# Substitutions in a nanobody directed at a bacterial ester cyclase

The target, a bacterial ester cyclase, has the sequence: MEQFKKNKEFIIEYFAAVSGVAKSRSLMEQFATDQGLIGHVEFFEAAFPKYEVLADEITAEDNRVVVRARFKGTHQGDLAGIPATYKSVEFPFAIGYEVENNKIVNHWLIADQMSLMEQLGATPKAEAVH

The starting binder, a nanobody of 121 residues, has the sequence: QVQLQESGGGLVQAGGSLRLSCTTSGFTFGFDQMSWFRQAPGEEREFVGAIWLRSGTTDYADSVKGRFTISRDNAKNTFYLQMNSLKTEDTAVYYCARLVFRGLFSFTLVWGQGTQVTVSS

Predicted structure:
């Protein structure tokens, strides 16, 4: 099997393993050595216990895998100073992974932060003073 | 930019104690994570423990729970790793790391230079 197909299957397995379950460091270390990714997953898990990641499109080339996905969770913990709202959210994100030796070693992430903030009711008030 | 500097490493006998320091540039803001990792010769870098700056929540690798404690002095922008009941297996280069957030989805992991800890039997 060509390596990019194996990398794509690995990322599918990773999503299936972490979506909707508690995301401990030990679970993440089964799939990743990228400490930035692990820390960021821990950050969101603390605010959205057992949040889902739903892959909508997956593209792989060489050692890179790009996923267009959705985040789905319920806000049950502090999020950067926003106390738990208990609101459920769903917003899109895109994430690119570099895969080496069946581990995620690097990533980039782009996500719809404004959609998240609007769904939480935390959108900054617009000021019309000029 | 964010910079990290470890200090406090050295030689210590098994059963002894040592305190590592990590000084970070600027103020510690918001919801960053400060963490400690270690790497023994020929091994992968391994997680030791972390503290989330906003919540104060800590987490530790099983191998160090009950023996190591992370603390901070915000006035000095300094984080500590207190290592007690040291074992020869704790011998490693210890690294401070900071997960620096610029937004909820915009972040960078920054590493220090490392400090050597050697535990003799």
């Amino acid at each position: 099997m060509e390596q990019f197909k194996k990398n794509k299957e690995f990322i599918i397995e990773y999503f299936a393993a972490v979506s909707g379950v508690a995301k401990s460091r030990s679970l993440m270390e089964q799939f990743a050595t990228d400490q930035g990714l692990i820390g960021h997953v821990e950050f969101f898990e603390a605010a959205f216990p057992k949040y889902e990641v739903l892959a909508d499109e997956i593209t792989a080339e060489d050692n890179r895998v790009v996923v267009r996905a959705r985040f789905k969770g319920t806000h049950q913990g502090d999020l950067a100073g926003i106390p738990a709202t208990y609101k459920s959210v769903e917003f899109p994100f895109a994430i690119g992974y570099e895969v080496e030796n069946n581990k995620i070693v690097n990533h980039w992430l782009i996500a719809d932060q404004m959609s998240l903030m609007e769904q939480l009711g935390a959108t900054p008030k617009a000021e019309a003073v000029h | 930019q964010v910079q990290l500097q470890e200090s406090g490493g050295g030689l210590v006998q098994a059963g002894g104690s040592l305190r590592l320091s990590c000084t970070t540039s600027g103020f510690t803001f918001g919801f960053d994570q400060m963490s400690w990792f270690r790497q023994a010769p020929g091994e992968e870098r391994e997680f030791v423990g972390a503290i989330w700056l906003r919540s104060g929540t800590t987490d530790y690798a099983d191998s160090v729970k009950g023996r190591f404690t992370i603390s901070r002095d915000n006035a000095k922008n300094t984080f500590y790793l207190q290592m007690n009941s040291l074992k020869t297996e704790d011998t490693a280069v210890y690294y401070c790391a900071r997960l620096v957030f610029r937004g909820l989805f915009s972040f960078t992991l920054v590493w220090g230079q490392g400090t050597q800890v050697t535990v003799s039997s």

Residues are numbered sequentially along each chain, without an antibody numbering scheme. All structures and outcomes described here are computed, and none has been checked by experiment.

The site on the target is largely helical. One stretch presents Gln35, Gly36, Gly39, His40, Glu42 and Phe43, while a loop contributes Asp78 to Gly81. Target Phe44, Phe91, Leu109, Ala111 and Leu116 form a hydrophobic patch beside Gln113. In the starting design, the binder's third complementarity-determining region (CDR3) runs along the helical stretch and reaches this patch, while CDR1 and CDR2 meet both helix and loop. Each trial modifies the current lead, meaning the best design so far, and is compared with it.

## Trial 1: Phe101Tyr and Gly103Asn

As a variant of the starting design, Phe101Tyr with Gly103Asn is predicted to be a stronger binder. In CDR3, Tyr101 keeps the ring contact with target His40 and Phe43 and adds a hydrogen bond to His40, although binder Leu104 loses its backbone bond to that histidine. Asn103 rests against target Gln113, which glycine only grazed. Either substitution could account for the gain, and both are carried forward.

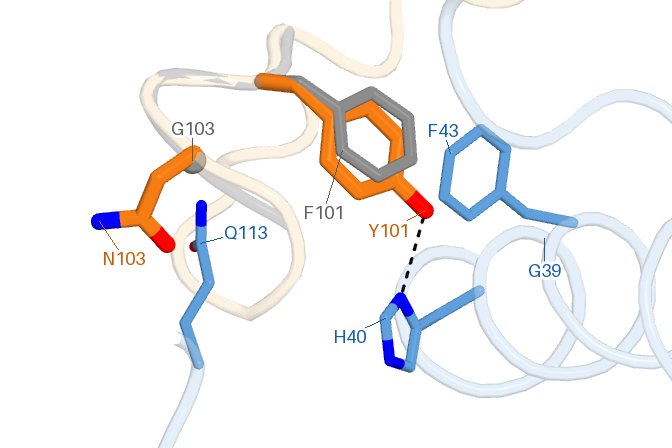
Phe101Tyr and Gly103Asn near target His40, Phe43 and Gln113, with old side chains in gray, new ones in orange and target residues in blue. Each close-up shows one of several predicted models, with close polar atoms joined by dashes; only those that persist from model to model count as bonds in the text.

## Trial 2: Asn103His, Phe107Asn and Leu109His

Computed against the current lead, Asn103His, Phe107Asn and Leu109His are strongly negative for binding. The Phe107 ring lay against target Gly36, His40, His107 and Leu109, a surface the smaller, polar asparagine hardly reaches. Binder His109 keeps target Gln35 but loses Gly36, and His103 only brushes target Gln113. A general loss of CDR3 packing is the likely cause, and the lead stands.

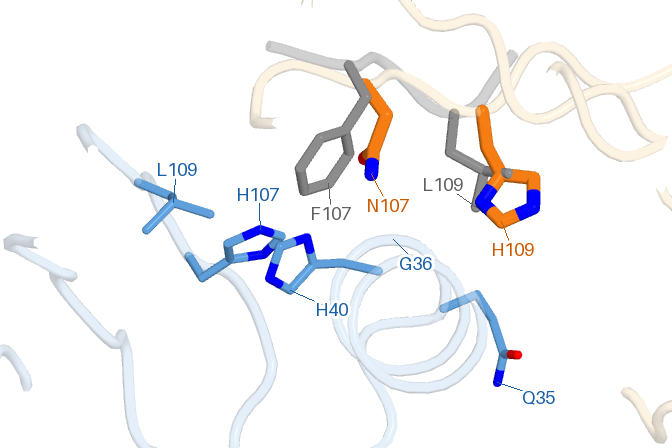
Phe107Asn and Leu109His near target Gln35, Gly36 and His40.

## Trial 3: Arg54Thr and Leu99Thr

When the Arg54Thr and Leu99Thr variant is set against the current lead, its predicted binding is far inferior. In the lead, Arg54 of CDR2 forms a salt bridge with target Asp78 and lies along Ala80 and Gly81, while Leu99 of CDR3 covers target Gly39. Threonine lacks the charge of one and the reach of the other, but the variant cannot be placed reliably, so its contacts are unknown.

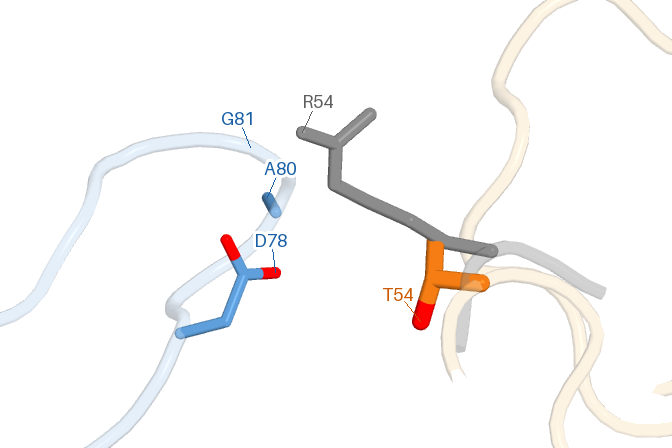
Arg54Thr with target Asp78, Ala80 and Gly81.

## Trial 4: Asn103Thr, Phe105Met and Phe107Leu

The modelled effect of Asn103Thr, Phe105Met and Phe107Leu on binding is detrimental. Met105 stays in the hydrophobic patch but no longer reaches target Leu109 or Leu116. Binder Leu107 keeps target His40 and gains Phe43, leaving Gly36, His107 and Leu109. New hydrogen bonds from Thr103 and the Met105 backbone to target Gln113 apparently fail to compensate.

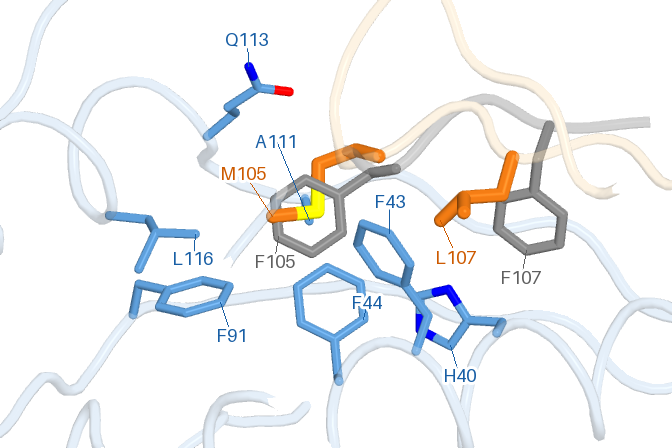
Phe105Met and Phe107Leu among target His40, Phe43, Phe44 and Phe91.

## Trial 5: Phe31Met and Leu104Asn

In the presence of Phe31Met and Leu104Asn, predicted binding appears greatly diminished. Met31 in CDR1 preserves the contacts with target Phe43 and Ala80. Asn104, however, loses leucine's packing against target Phe43 and Leu79 and its backbone hydrogen bond to Gln113, and the binder shifts. This points to position 104, where a polar amide is a poor partner for nonpolar neighbours.

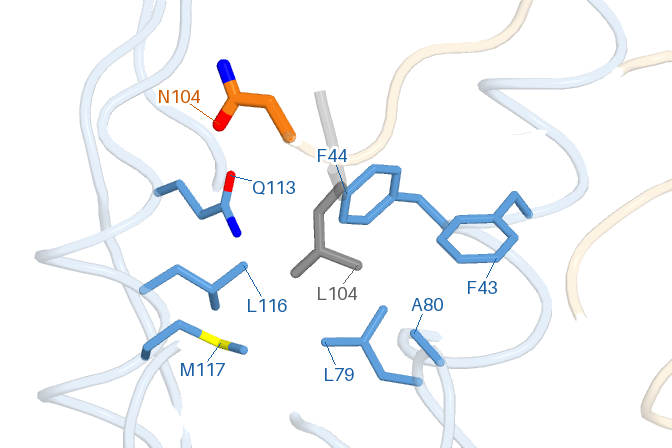
Leu104Asn near target Phe43, Leu79 and Gln113.

## Trial 6: Tyr101Gln, Phe105Tyr and Phe107Thr

Tyr101Gln, Phe105Tyr and Phe107Thr merit attention because together they severely impair predicted binding. Tyr105 hydrogen-bonds to the target backbone from Ala111 to Gln113 but loses target Phe91 and Leu109. Gln101 leaves target His40, and Thr107 offers that histidine a hydrogen bond in place of broad ring contact. The added polar bonds seem a poor exchange for the lost packing.

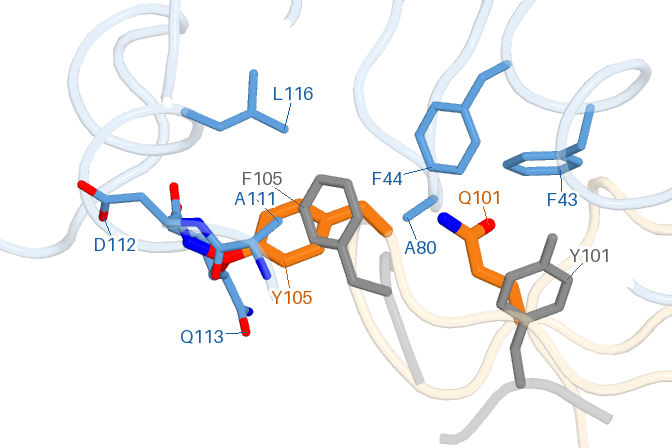
Phe105Tyr and Tyr101Gln near target Phe43, Ala111, Asp112 and Gln113.

## Trial 7: Arg54Ser, Asn103Arg and Phe107Asn

With Arg54Ser, Asn103Arg and Phe107Asn, the current lead is expected to become a weaker binder. Short, neutral Ser54 cannot keep the salt bridge to target Asp78, and Arg103 scarcely meets target Gln113. Asn107 trades ring packing for a hydrogen bond to the backbone of target Gly36. Every changed position gives something up, so the cost cannot be assigned to one.

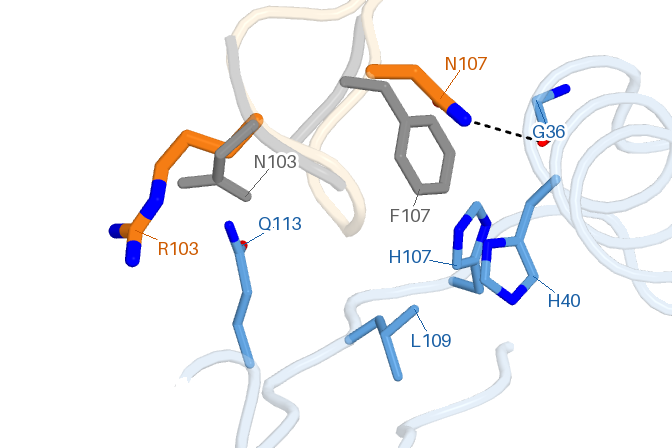
Phe107Asn and Asn103Arg near target Gly36, His40 and Gln113.

## Trial 8: Ser55Arg, Tyr101Phe and Ser106Glu

The computed comparison of Ser55Arg, Tyr101Phe and Ser106Glu with the current lead is essentially flat for binding. Arg55 in CDR2 hydrogen-bonds to the backbone of target Phe43 and Asp78, where serine had no lasting contact. Phe101 gives up its bond to target His40, but the binder's Leu104 backbone regains one, which may offset the loss. Position 106 has no stable partner before or after. The lead is unchanged.

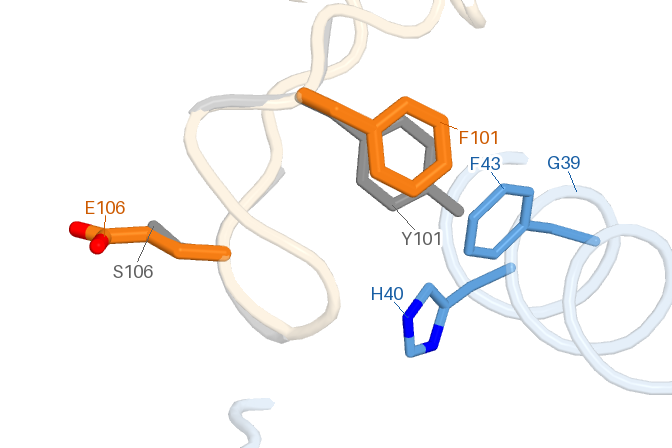
Tyr101Phe and Ser106Glu with target Gly39, His40 and Phe43.

## Trial 9: Gln33Lys and Leu109Thr

Set against the current lead, the Gln33Lys and Leu109Thr variant shows much inferior modelled binding. In CDR1, Lys33 turns a hydrogen bond with target Glu42 into a salt bridge, but also brings positive charge close to target Arg25. The smaller Thr109 nearly loses target Gln35 and Gly36. Repulsion, poorer packing or both may outweigh the new ion pair.

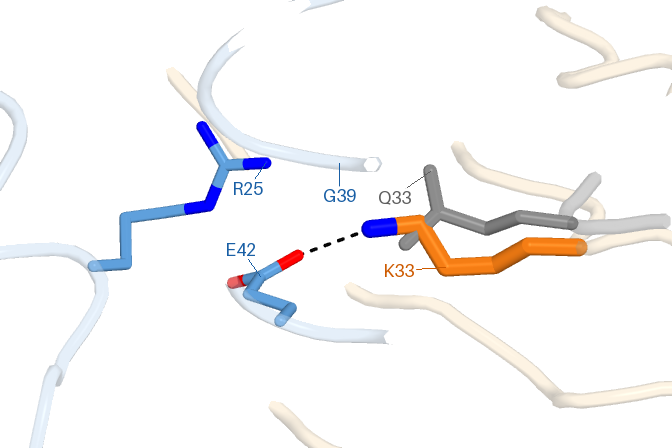
Gln33Lys near target Arg25, Gly39 and Glu42.

## Trial 10: Arg54Lys, Tyr101Phe and Leu109Ile

The effect of Arg54Lys, Tyr101Phe and Leu109Ile on predicted binding is highly detrimental. Lys54 retains the charge yet loses the salt bridge to target Asp78, suggesting that arginine's reach and flat guanidinium group matter. Ile109 keeps target Gln35 but loses Gly36. Phe101 behaves as in trial 8, which makes it a less likely cause.

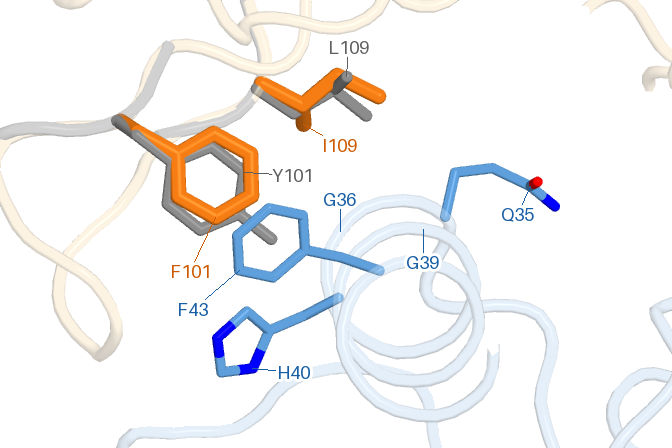
Tyr101Phe and Leu109Ile near target Gln35, Gly36, His40 and Phe43.

## Trial 11: Phe107Val and Leu109Phe

With Phe107Val and Leu109Phe present, computed binding appears largely unaffected. Val107 abandons the ring's former partners for target Phe43, while the larger Phe109 spans target Gln35 and Gly39. Binder Phe31 also exchanges target Ala80 for Glu42 and Ala46. Gains and losses seem to balance, and neither substitution is kept.

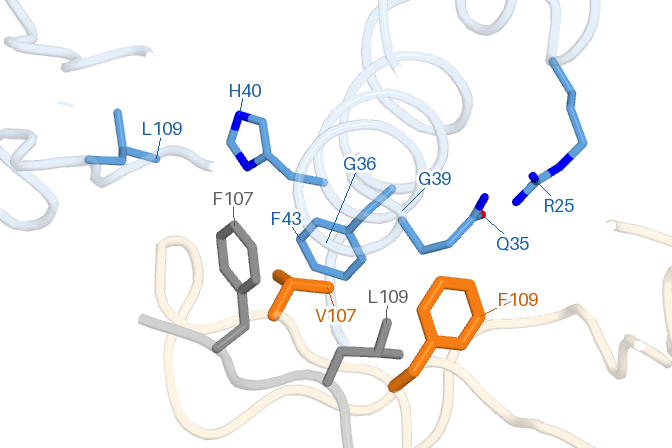
Phe107Val and Leu109Phe near target Gln35, Gly39 and Phe43.

## Trial 12: Arg54Ser, Tyr101Phe and Phe107Met

Arg54Ser, Tyr101Phe and Phe107Met are of interest because the combination impairs modelled binding. Ser54 has no lasting hold on the target's Asp78 loop, and Met107 retains only target His40. Phe101 keeps its packing, and the bond from the Leu104 backbone to target His40 returns. The missing arginine is again a plausible cause, though it is not isolated.

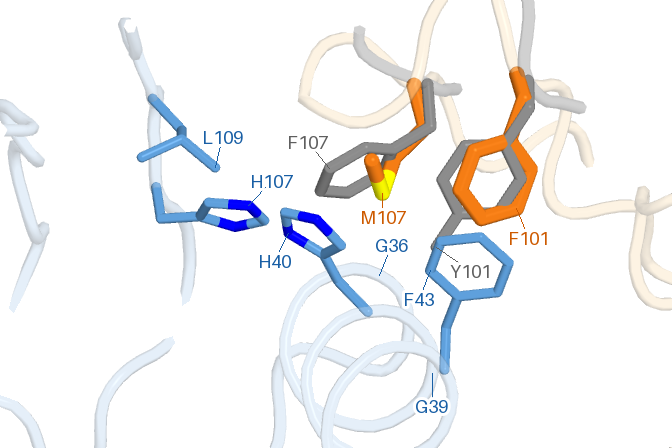
Phe107Met and Tyr101Phe near target Gly36, His40 and Phe43.

## Trial 13: Phe29Leu, Ser55Thr and Arg102Lys

As a variant of the current lead, the design with Phe29Leu, Ser55Thr and Arg102Lys is a stronger predicted binder. Thr55, a methyl group larger than serine, now rests against target Asp78. Positions 29 in CDR1 and 102 in CDR3 make no persistent target contact in either form, so contacts cannot explain any contribution from them. All three substitutions enter the lead.

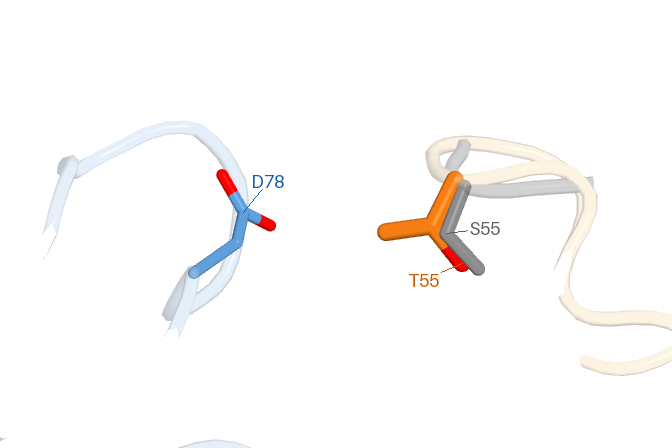
Ser55Thr beside target Asp78.

## Trial 14: Asn103His and Phe107Ile

Computed against the current lead, Asn103His with Phe107Ile is sharply negative for binding. His103 gains a hydrogen bond to target Gln113, while Ile107 keeps target His40 but turns from Gly36, His107 and Leu109 toward Phe43 and Phe44. In CDR2, Trp52 loses target Gly39 and Phe43, and Arg54 loses target Gly81, so some of the cost may arise away from the substituted positions.

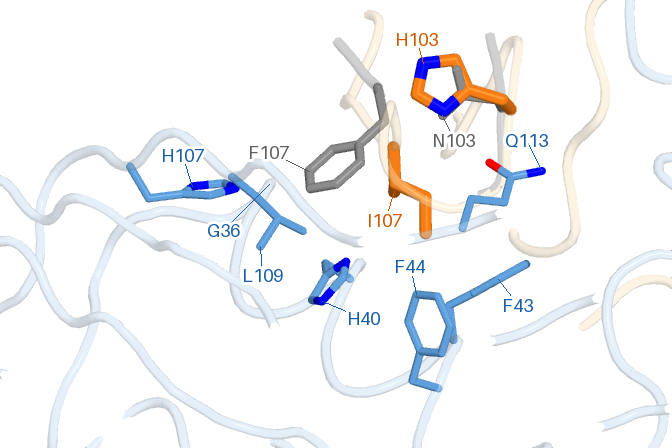
Phe107Ile and Asn103His near target His40, Phe43, Phe44 and Gln113.

## Trial 15: Arg54Trp, Asn103Ala and Leu104Tyr

The Arg54Trp, Asn103Ala and Leu104Tyr variant, compared with the current lead, is far inferior in predicted binding. Trp54 replaces the salt bridge to target Asp78 with a hydrogen bond, and Ala103 loses target Gln113. Tyr104 still touches that glutamine but loses its backbone bond to it, along with target Phe43 and Leu79. The binder changes position, perhaps because tyrosine fits poorly where leucine sat.

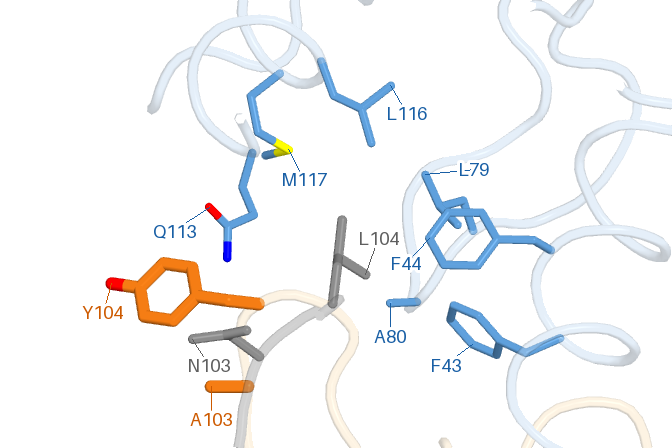
Leu104Tyr and Asn103Ala near target Phe43, Leu79 and Gln113.

## Trial 16: Val100Ala, Tyr101Phe and Phe107Ser

The predicted effect of Val100Ala, Tyr101Phe and Phe107Ser on binding is favorable. Small Ser107 exchanges ring packing for a hydrogen bond to target His40. Phe101 loses its own bond to that histidine as the binder's Leu104 backbone regains one, and position 100 has no stable target contact either way. This arrangement may suit the histidine, but Thr107 makes a similar bond in trial 6, so the bond alone guarantees no gain. All three substitutions are carried forward.

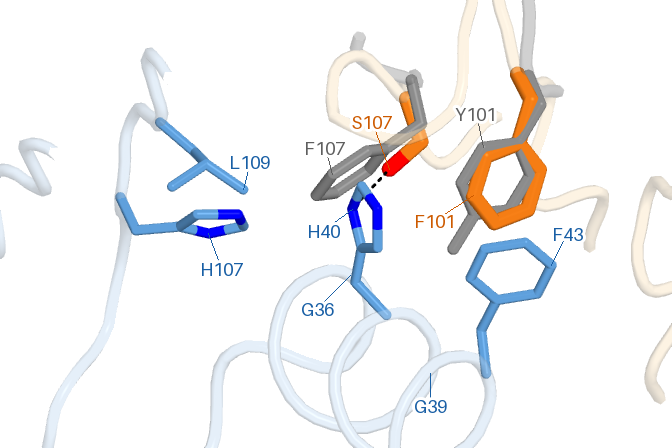
Tyr101Phe and Phe107Ser near target Gly36, His40 and Phe43.

## Trial 17: Asn103Asp, Leu104Trp and Phe105Leu

In the presence of Asn103Asp, Leu104Trp and Phe105Leu, modelled binding appears diminished. Asp103 settles against target Gln113, and bulky Trp104 spreads onto target Ala80, Ile82, Leu116 and Met117 while leaving Phe43. Leu105 falls short of target Leu109 and Leu116. The hydrogen bonds from binder positions 104 and 107 to target His40 also disappear, and the added surface apparently does not repay these losses.

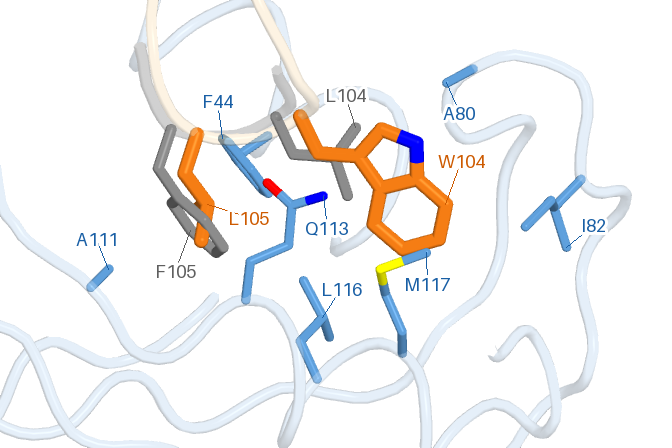
Leu104Trp and Phe105Leu among target Phe44, Ile82, Leu116 and Met117.

## Trial 18: Gln33Asp and Asn103Ser

Gln33Asp and Asn103Ser deserve a look because they greatly impair computed binding. In the current lead, Gln33 only skims target Gly39 and Glu42, and Asp33 loses even that. Ser103, like asparagine, just grazes target Gln113, while binder Arg54 loses target Ala80. These small changes do not explain so large an effect, although aspartate may be repelled by target Glu42. The lead is retained.

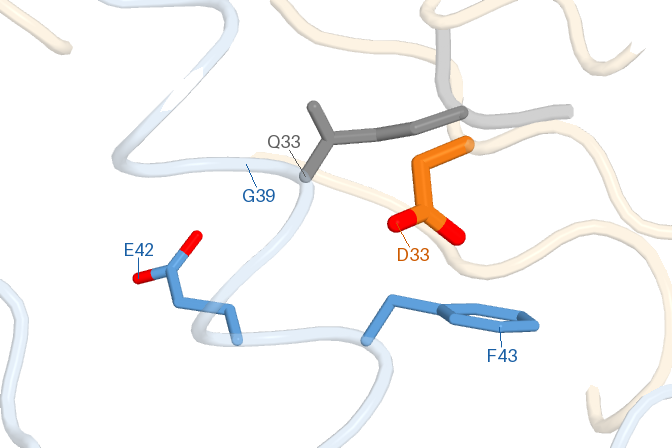
Gln33Asp with target Gly39, Glu42 and Phe43.

## The resulting design and the target's preferences

The best design overall comes from trial 16 and is predicted to bind far better than the start, with a confidently modelled interface. It carries Phe29Leu, Ser55Thr, Val100Ala, Arg102Lys, Gly103Asn and Phe107Ser, with position 101 restored to phenylalanine.

Its sequence is: QVQLQESGGGLVQAGGSLRLSCTTSGFTLGFDQMSWFRQAPGEEREFVGAIWLRTGTTDYADSVKGRFTISRDNAKNTFYLQMNSLKTEDTAVYYCARLAFKNLFSSTLVWGQGTQVTVSS

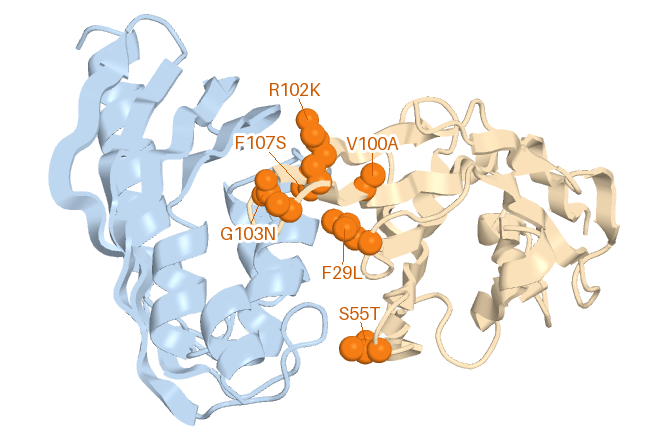
The whole final complex, with the target in pale blue, the binder in pale orange and side chains that differ from the start as orange spheres.

Because substitutions always occur in groups, preferences at single positions remain inferences. The predictions favor a hydrophobic CDR3 core, with Phe105 in the patch around target Phe44 and Phe91, and Leu104 against target Phe43 and Leu79, its backbone bonded to His40 and Gln113. In CDR2 they favor Arg54 paired with target Asp78, with Thr55 alongside. Every variant that replaces binder Arg54, Leu104 or Phe105 fares worse, even when the replacement is chemically similar. The same holds for Asn103, despite its modest contact.

Along the helix, the predictions favor an aromatic ring at binder position 101 against target His40 and Phe43, and leucine or possibly phenylalanine at binder position 109 over target Gln35. Binder position 107 needs no ring, since a serine bonded to target His40 serves in the best design. The changes to avoid appear to be charged residues at binder position 33, near target Arg25 and Glu42, polar residues at binder positions 104 and 109, and new hydrogen bonds gained at the expense of packing in the hydrophobic patch.